# Side-chain substitutions in a minibinder for a bacterial four-helix bundle

The starting design was a 73-residue minibinder that laid its first two helices against its target, a bacterial four-helix bundle protein. All structures and changes in binding described here came from computation, not from experiment.

Target sequence: MATIKEFEDLEMWQDTRLFCNKIYIHVKDIKDYSFKDQIQRASVSIMNNIAEGFERSSDADFCKFLVIAKSSAGEVRSMLYLAGDFSYITIEKRDELIQDCKKIAIKIKKLITYLQSNIKTIKH

Starting binder sequence: TPRALFIRLAWISLLIQSPRMERRFDAVAQRFLAEGPTPETVRDLIDVLEEVKNYIAPEYRPDAEAIIAELRQ

Co-folded model of the target and the binder:
Amino acid sequence: MATIKEFEDLEMWQDTRLFCNKIYIHVKDIKDYSFKDQIQRASVSIMNNIAEGFERSSDADFCKFLVIAKSSAGEVRSMLYLAGDFSYITIEKRDELIQDCKKIAIKIKKLITYLQSNIKTIKH
Amino acid sequence: TPRALFIRLAWISLLIQSPRMERRFDAVAQRFLAEGPTPETVRDLIDVLEEVKNYIAPEYRPDAEAIIAELRQ
Repeated sequence: MATIKEFEDLEMWQDTRLFCNKIYIHVKDIKDYSFKDQIQRASVSIMNNIAEGFERSSDADFCKFLVIAKSSAGEVRSMLYLAGDFSYITIEKRDELIQDCKKIAIKIKKLITYLQSNIKTIKH
Repeated sequence: TPRALFIRLAWISLLIQSPRMERRFDAVAQRFLAEGPTPETVRDLIDVLEEVKNYIAPEYRPDAEAIIAELRQ
């Protein structure tokens, strides 16, 4: 059985690391530098907020970072439509990356839901 | 550890290959997490964990078994 001691043990973190690599690969030659920079930062934000949240001692804080990570996944997914519209990536690659992004968001949402089941202090 | 338990139960839920079984598992697991360990919530969680083993790939069945073993202590 896998133990969960460090954020590297989380499958969802491992998925975001791979996703970031895919984003960097597919946007490498885009000359719209502000677009490239923004989508790259948003993709790394998914990965880093999962890791930072895991390092927090309270589950309420962990949940807050996971919400930010999920929002960043939404930002990347939104920008992928523009990447397709501007022909920065093919529609086929856009659709593959959108599916990867949705799968990551589903995993983040599941963990948020489980954390919220037992956290009274993060309800707003 | 309580945090490890949240993560492990969420992991099991993501592995379930039946949407109906997934919803049933989530309801039982989330009630256990919200209400804490009572004889009823522990029994219900063990029971649903035993059932979901039939709906997850064999290589992940030990993850469910480990939680069951911990709950029986």

Binder helix 1 ran from Arg3, at the target's Arg56–Ser58 loop, to Leu14, beside target Lys107 and Lys110. Helix 2 lay along target Lys110, Tyr114 and Ser117, and helix 4 touched the target's N-terminus. Each step was compared with the baseline, the best design up to that point.

## Step 1: F25I

F25I left computed binding about the same, and the starting design remained the baseline. In binder helix 2, both phenylalanine and isoleucine only grazed target Tyr114. A few contacts shifted elsewhere, but one hydrophobic side chain apparently stood in for the other.

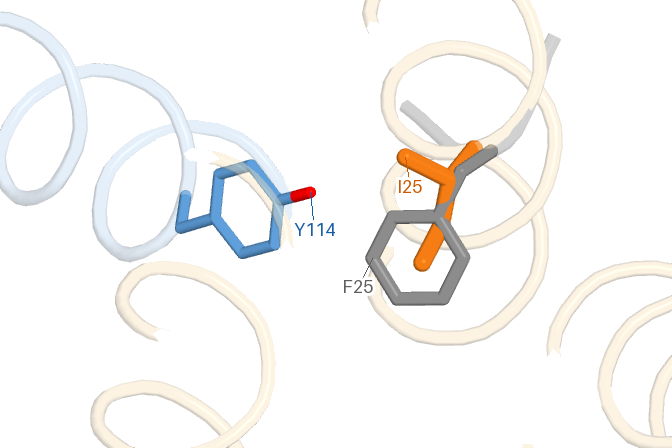
F25I beside target Tyr114, with the old side chain in gray, the new one in orange and the target in blue. Each close-up shows one of several predicted models, with close polar atoms joined by dashes; the text counts only contacts that most of the models share.

## Step 2: L14G

With L14G, computed binding went down. Binder Leu14 had rested against target Lys107 and Lys110, whose long hydrocarbon stems offer a nonpolar surface. Glycine hardly reached Lys110. The missing packing probably mattered, and glycine's flexibility may also have loosened helix 1.

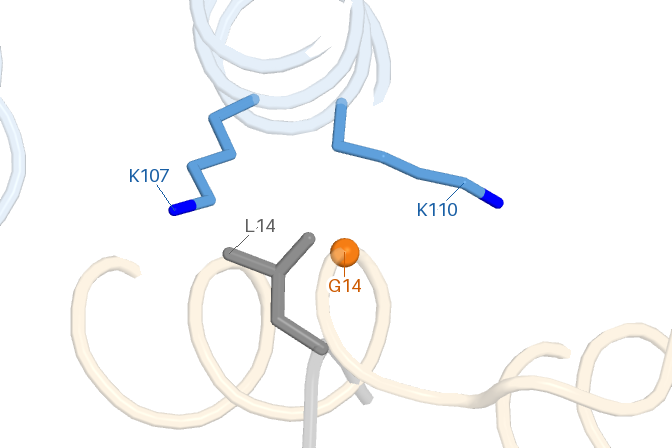
L14G with target Lys107 and Lys110.

## Step 3: D63S

D63S lowered computed binding. Asp63, in binder helix 4, had leaned on target Met1, whereas serine kept no stable contact with the target. This peripheral contact may have been useful, perhaps because a carboxylate suits the positive charge at a chain's N-terminus.

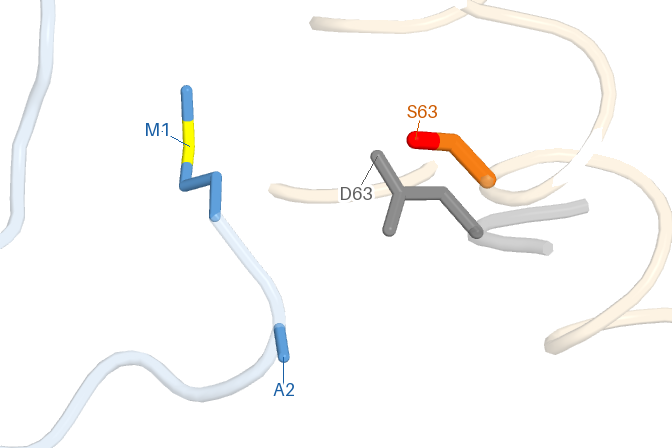
D63S near target Met1 and Ala2.

## Step 4: Q30L

Computed binding went up with Q30L, which entered the baseline. In binder helix 2, Gln30 had lain against target Tyr114 and Ser117; leucine kept Tyr114 and reached Thr113. A nonpolar side chain plausibly matched the aromatic ring and the threonine methyl group better than a polar amide did.

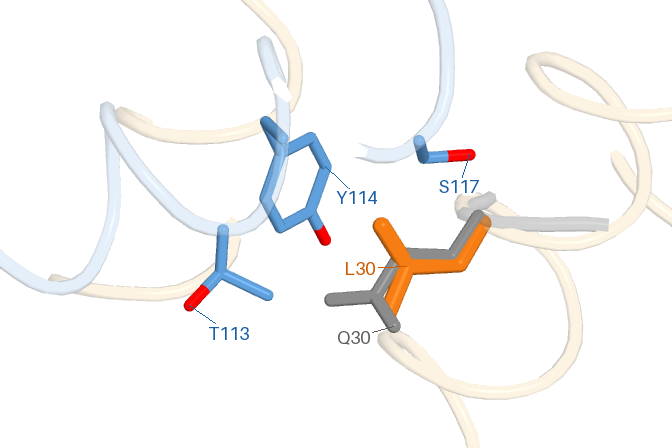
Q30L with target Thr113, Tyr114 and Ser117.

## Step 5: E22R

E22R sent computed binding sharply down. Binder Glu22, in helix 2, had formed a salt bridge with target Lys110. The variant could not be placed reliably on the target, so its contacts were unknown, but turning an attraction into a repulsion between positive charges was a likely cause.

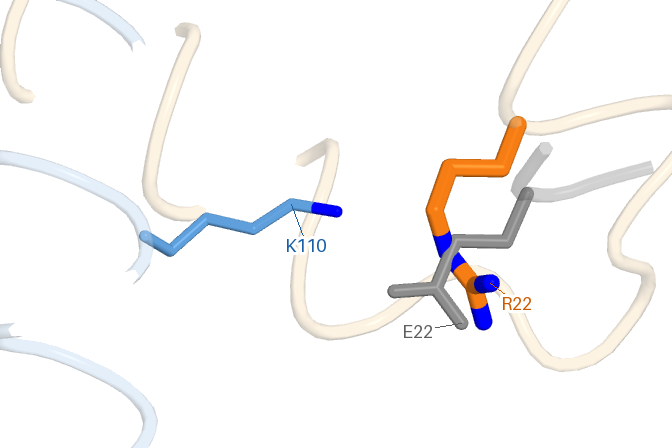
E22R and target Lys110.

## Step 6: R3Y

Computed binding fell with R3Y. Binder Arg3 had hydrogen-bonded to the backbone of target Phe54, Arg56 and Ser58, paired with Asp59 and rested on Phe62. Tyrosine instead lay against target Thr3, Ile4, Lys5 and Phe54. Its neutral ring and single hydroxyl presumably could not replace arginine's charge and multiple hydrogen-bond donors.

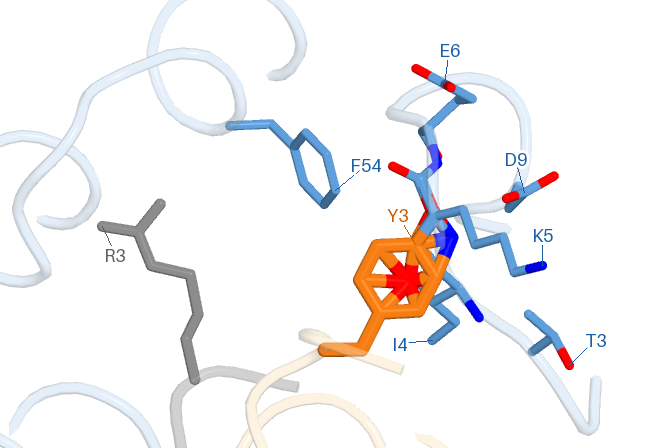
R3Y, with the old binder overlaid on the new pose, near target Thr3, Ile4, Lys5 and Phe54.

## Step 7: I7S

After I7S, computed binding dropped steeply. Ile7, in binder helix 1, had nestled among target Ile4, Leu10 and Leu111. No dependable bound arrangement emerged for the serine variant, whose side chain was probably too small and polar to cover that hydrophobic patch.

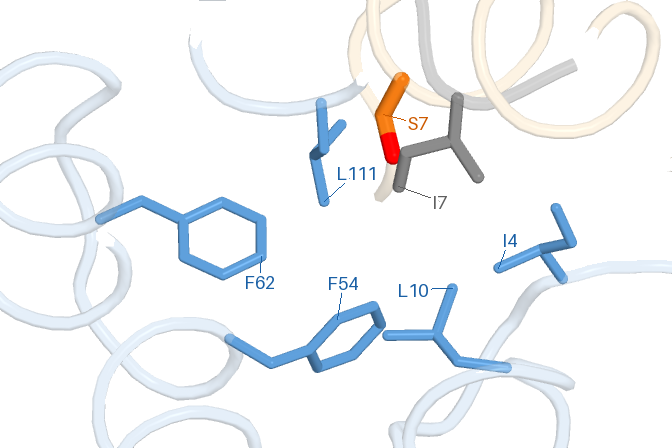
I7S among target Ile4, Leu10, Phe54, Phe62 and Leu111.

## Step 8: A34H

A34H raised computed binding, making Q30L+A34H the baseline. Ala34, in binder helix 2, had hydrogen-bonded through its backbone to target Thr121. Histidine instead bonded to the backbone of target Ser117 and touched Lys120, while binder Phe6 gained contact with target Tyr114. The larger, polar ring may have engaged the end of this target helix more fully.

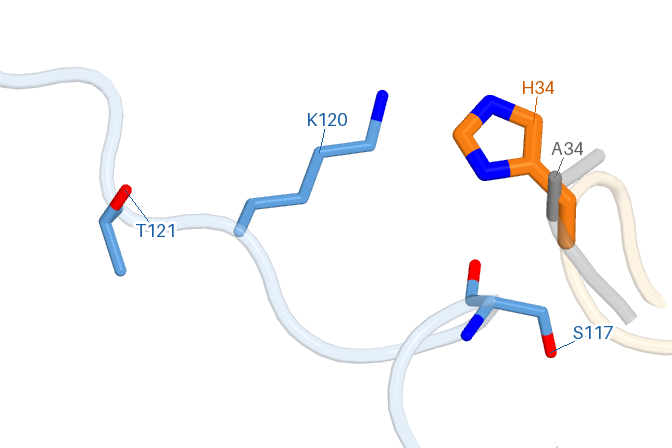
A34H with target Ser117, Lys120 and Thr121.

## Step 9: L30S

L30S brought a large fall in computed binding. Serine hydrogen-bonded to target Ser117 but gave up leucine's packing against Thr113 and Tyr114, and binder Phe6 and Trp11 lost contacts too. Together with step 4, this suggested that nonpolar coverage was worth more here than a polar group.

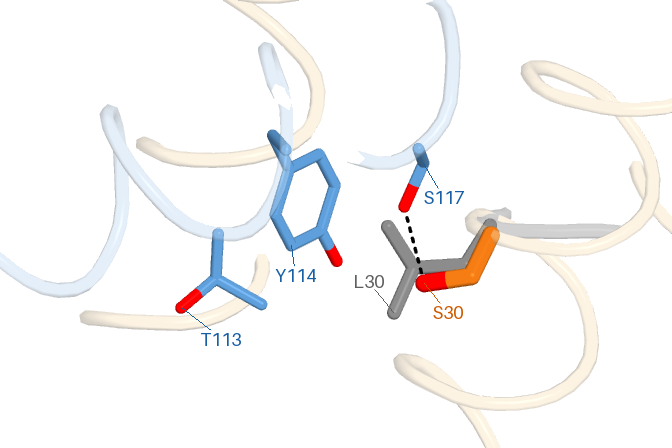
L30S beside target Thr113, Tyr114 and Ser117.

## Step 10: W11M

Computed binding held roughly steady with W11M, so the baseline kept tryptophan. In binder helix 1, Trp11 had touched target Met1 and Glu11, while methionine reached only Glu11. Neither the large ring nor its contact with Met1 appeared essential.

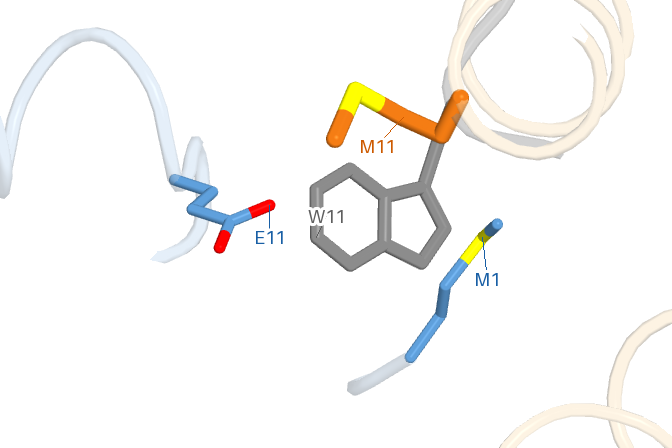
W11M with target Met1 and Glu11.

## Step 11: R8G

R8G took computed binding down. Binder Arg8 had only brushed target Ile4, and glycine only brushed Met1, so direct contacts explained little. Glycine may have unsettled helix 1: among other shifts, binder Phe6 and Ser13 both lost their packing against target Tyr114.

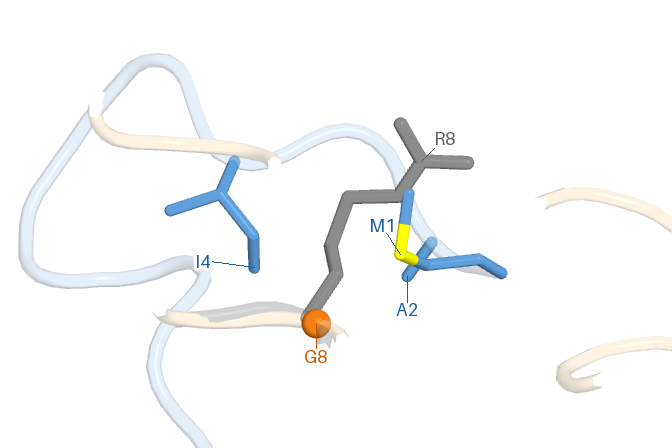
R8G near target Met1, Ala2 and Ile4.

## Step 12: L14R

Computed binding went far down with L14R. Arginine touched target Ile106 and Lys110, where leucine had covered Lys107 and Lys110, and binder Phe6 and Ser13 again lost target Tyr114. Like glycine, arginine gave up leucine's nonpolar fit, and its positive charge beside the lysines probably added a further penalty.

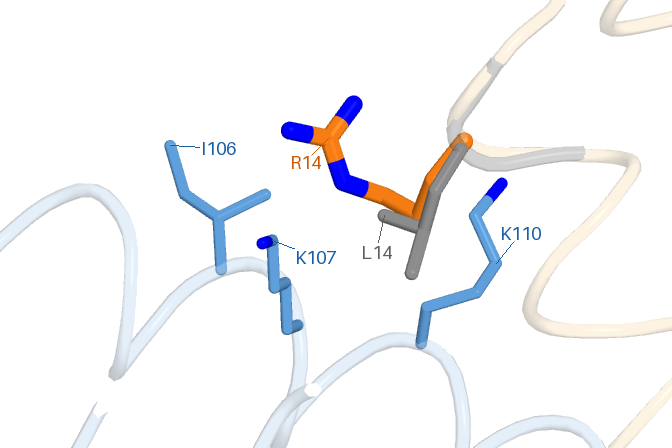
L14R with target Ile106, Lys107 and Lys110.

## Step 13: F25E

F25E cut computed binding severely. Binder Phe25 had scarcely met target Tyr114, and the variant's placement was too uncertain to interpret. Since isoleucine had been tolerated, this position may support the binder's own hydrophobic core, where burying a charge would be costly.

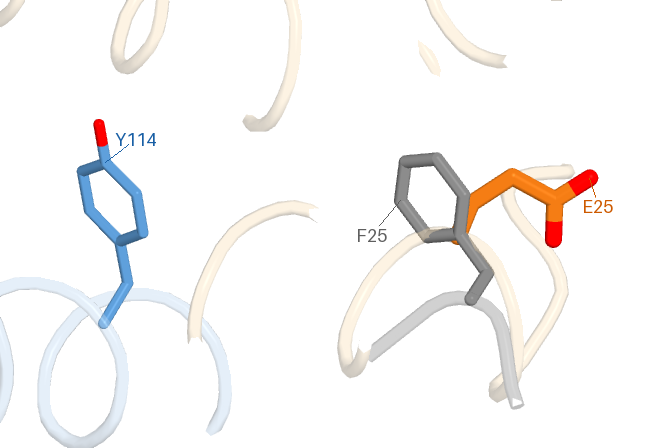
F25E and target Tyr114.

## Step 14: F6T

With F6T, computed binding rose, and the baseline became F6T+Q30L+A34H. In binder helix 1, Phe6 had contacted target Tyr114, Leu115 and Asn118; threonine kept Tyr114 and Leu115. The contacts alone did not explain the gain, though a smaller side chain may have fitted more comfortably between the helices.

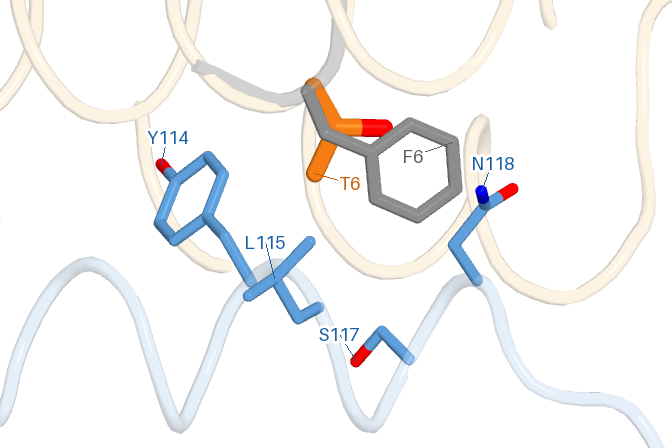
F6T with target Tyr114, Leu115, Ser117 and Asn118.

## Step 15: W11R

W11R made no clear difference to computed binding and was not carried forward. Arginine traded tryptophan's packing against target Met1 and Glu11 for a salt bridge with Glu11, and binder Ile7 regained contact with target Leu111. Salt bridges often bring little net benefit when water competes for both charges, which may have applied here.

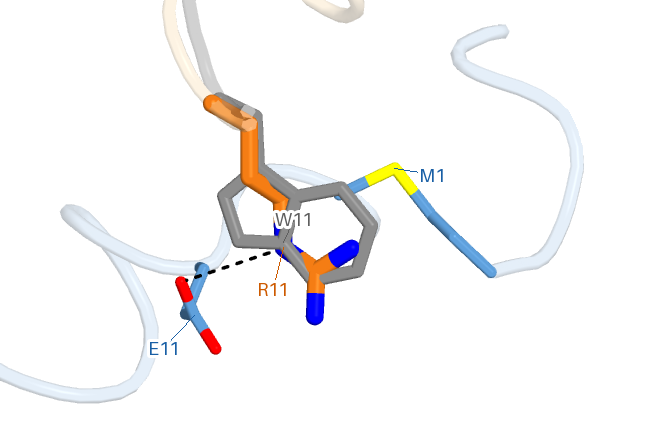
W11R beside target Met1 and Glu11.

## Step 16: S13M

Computed binding declined with S13M. In binder helix 1, methionine still lay against target Lys110 and Tyr114 but lacked serine's hydrogen bond to Lys110. Binder Glu22 also lost its salt bridge to that lysine, and binder Asp26 its packing against the tyrosine. The longer side chain probably crowded this polar network.

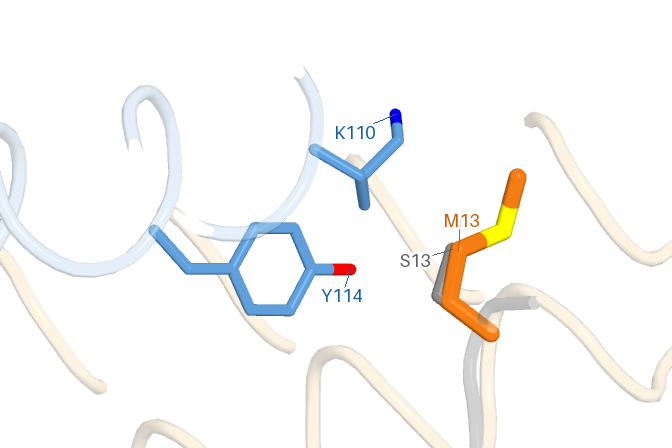
S13M with target Lys110 and Tyr114.

## Step 17: R3F

R3F moved computed binding down. Phenylalanine stayed at arginine's site, touching target Phe54, Arg56 through Asp59, and Phe62, but made neither the backbone hydrogen bonds nor the salt bridge. As with tyrosine, aromatic packing seemed unable to make up for those polar interactions.

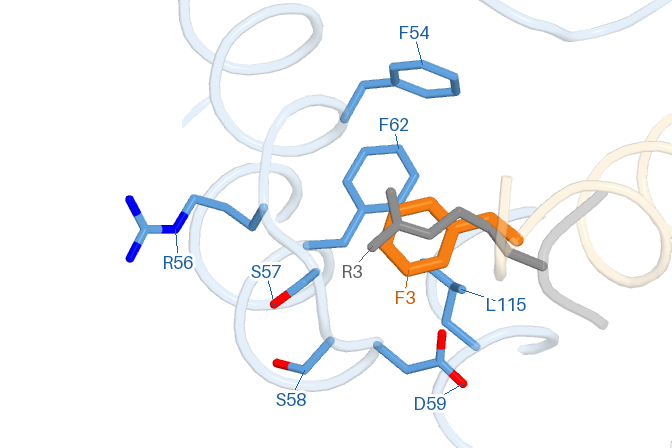
R3F among target Phe54, Arg56, Ser57, Ser58, Asp59 and Phe62.

## The final design: F6T+Q30L+A34H

The best design in the series was F6T+Q30L+A34H, with computed binding far above that of the start and a confidently predicted interface. Binder Thr6 and Leu30 both lay against target Tyr114. The contacts that binder His34 made in step 8 were not evident in the final model, leaving its role less certain.

Final binder sequence: TPRALTIRLAWISLLIQSPRMERRFDAVALRFLHEGPTPETVRDLIDVLEEVKNYIAPEYRPDAEAIIAELRQ

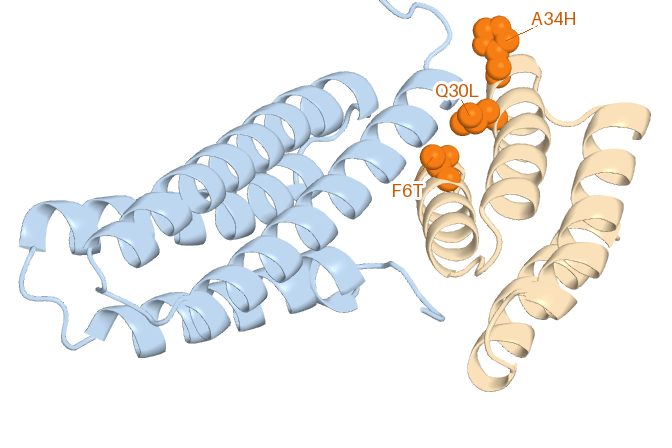
The final complex, with the target in pale blue, the binder in pale orange and the side chains changed from the start as orange spheres.

## What this target wants from a binder

The predictions favored an interface carried by binder helices 1 and 2. Arginine at position 3 suited the target's loop backbone and Asp59 better than either aromatic replacement. Around target Lys110, the preferred arrangement was a small hydrogen-bonding residue at binder position 13 and an acid at 22, accompanied by Asp26, which was never varied.

Nonpolar side chains were favored at binder position 7 for the patch around target Ile4 and Leu10, at 14 for the lysine stems, and at 30 for target Thr113 and Tyr114. Elsewhere on the binder, threonine outranked phenylalanine at 6, histidine outranked alanine at 34, and aspartate outranked serine at 63. Position 11 accepted tryptophan, methionine or arginine about equally.

The largest predicted penalties came from positive charge at binder positions 14 and 22, serine at 7 and 30, and an acid at 25. Glycine at 8 or 14 in helix 1 was also disfavored. Positions 8 and 25 hardly touched the target, suggesting that a design must also preserve the residues that hold its own helices in shape.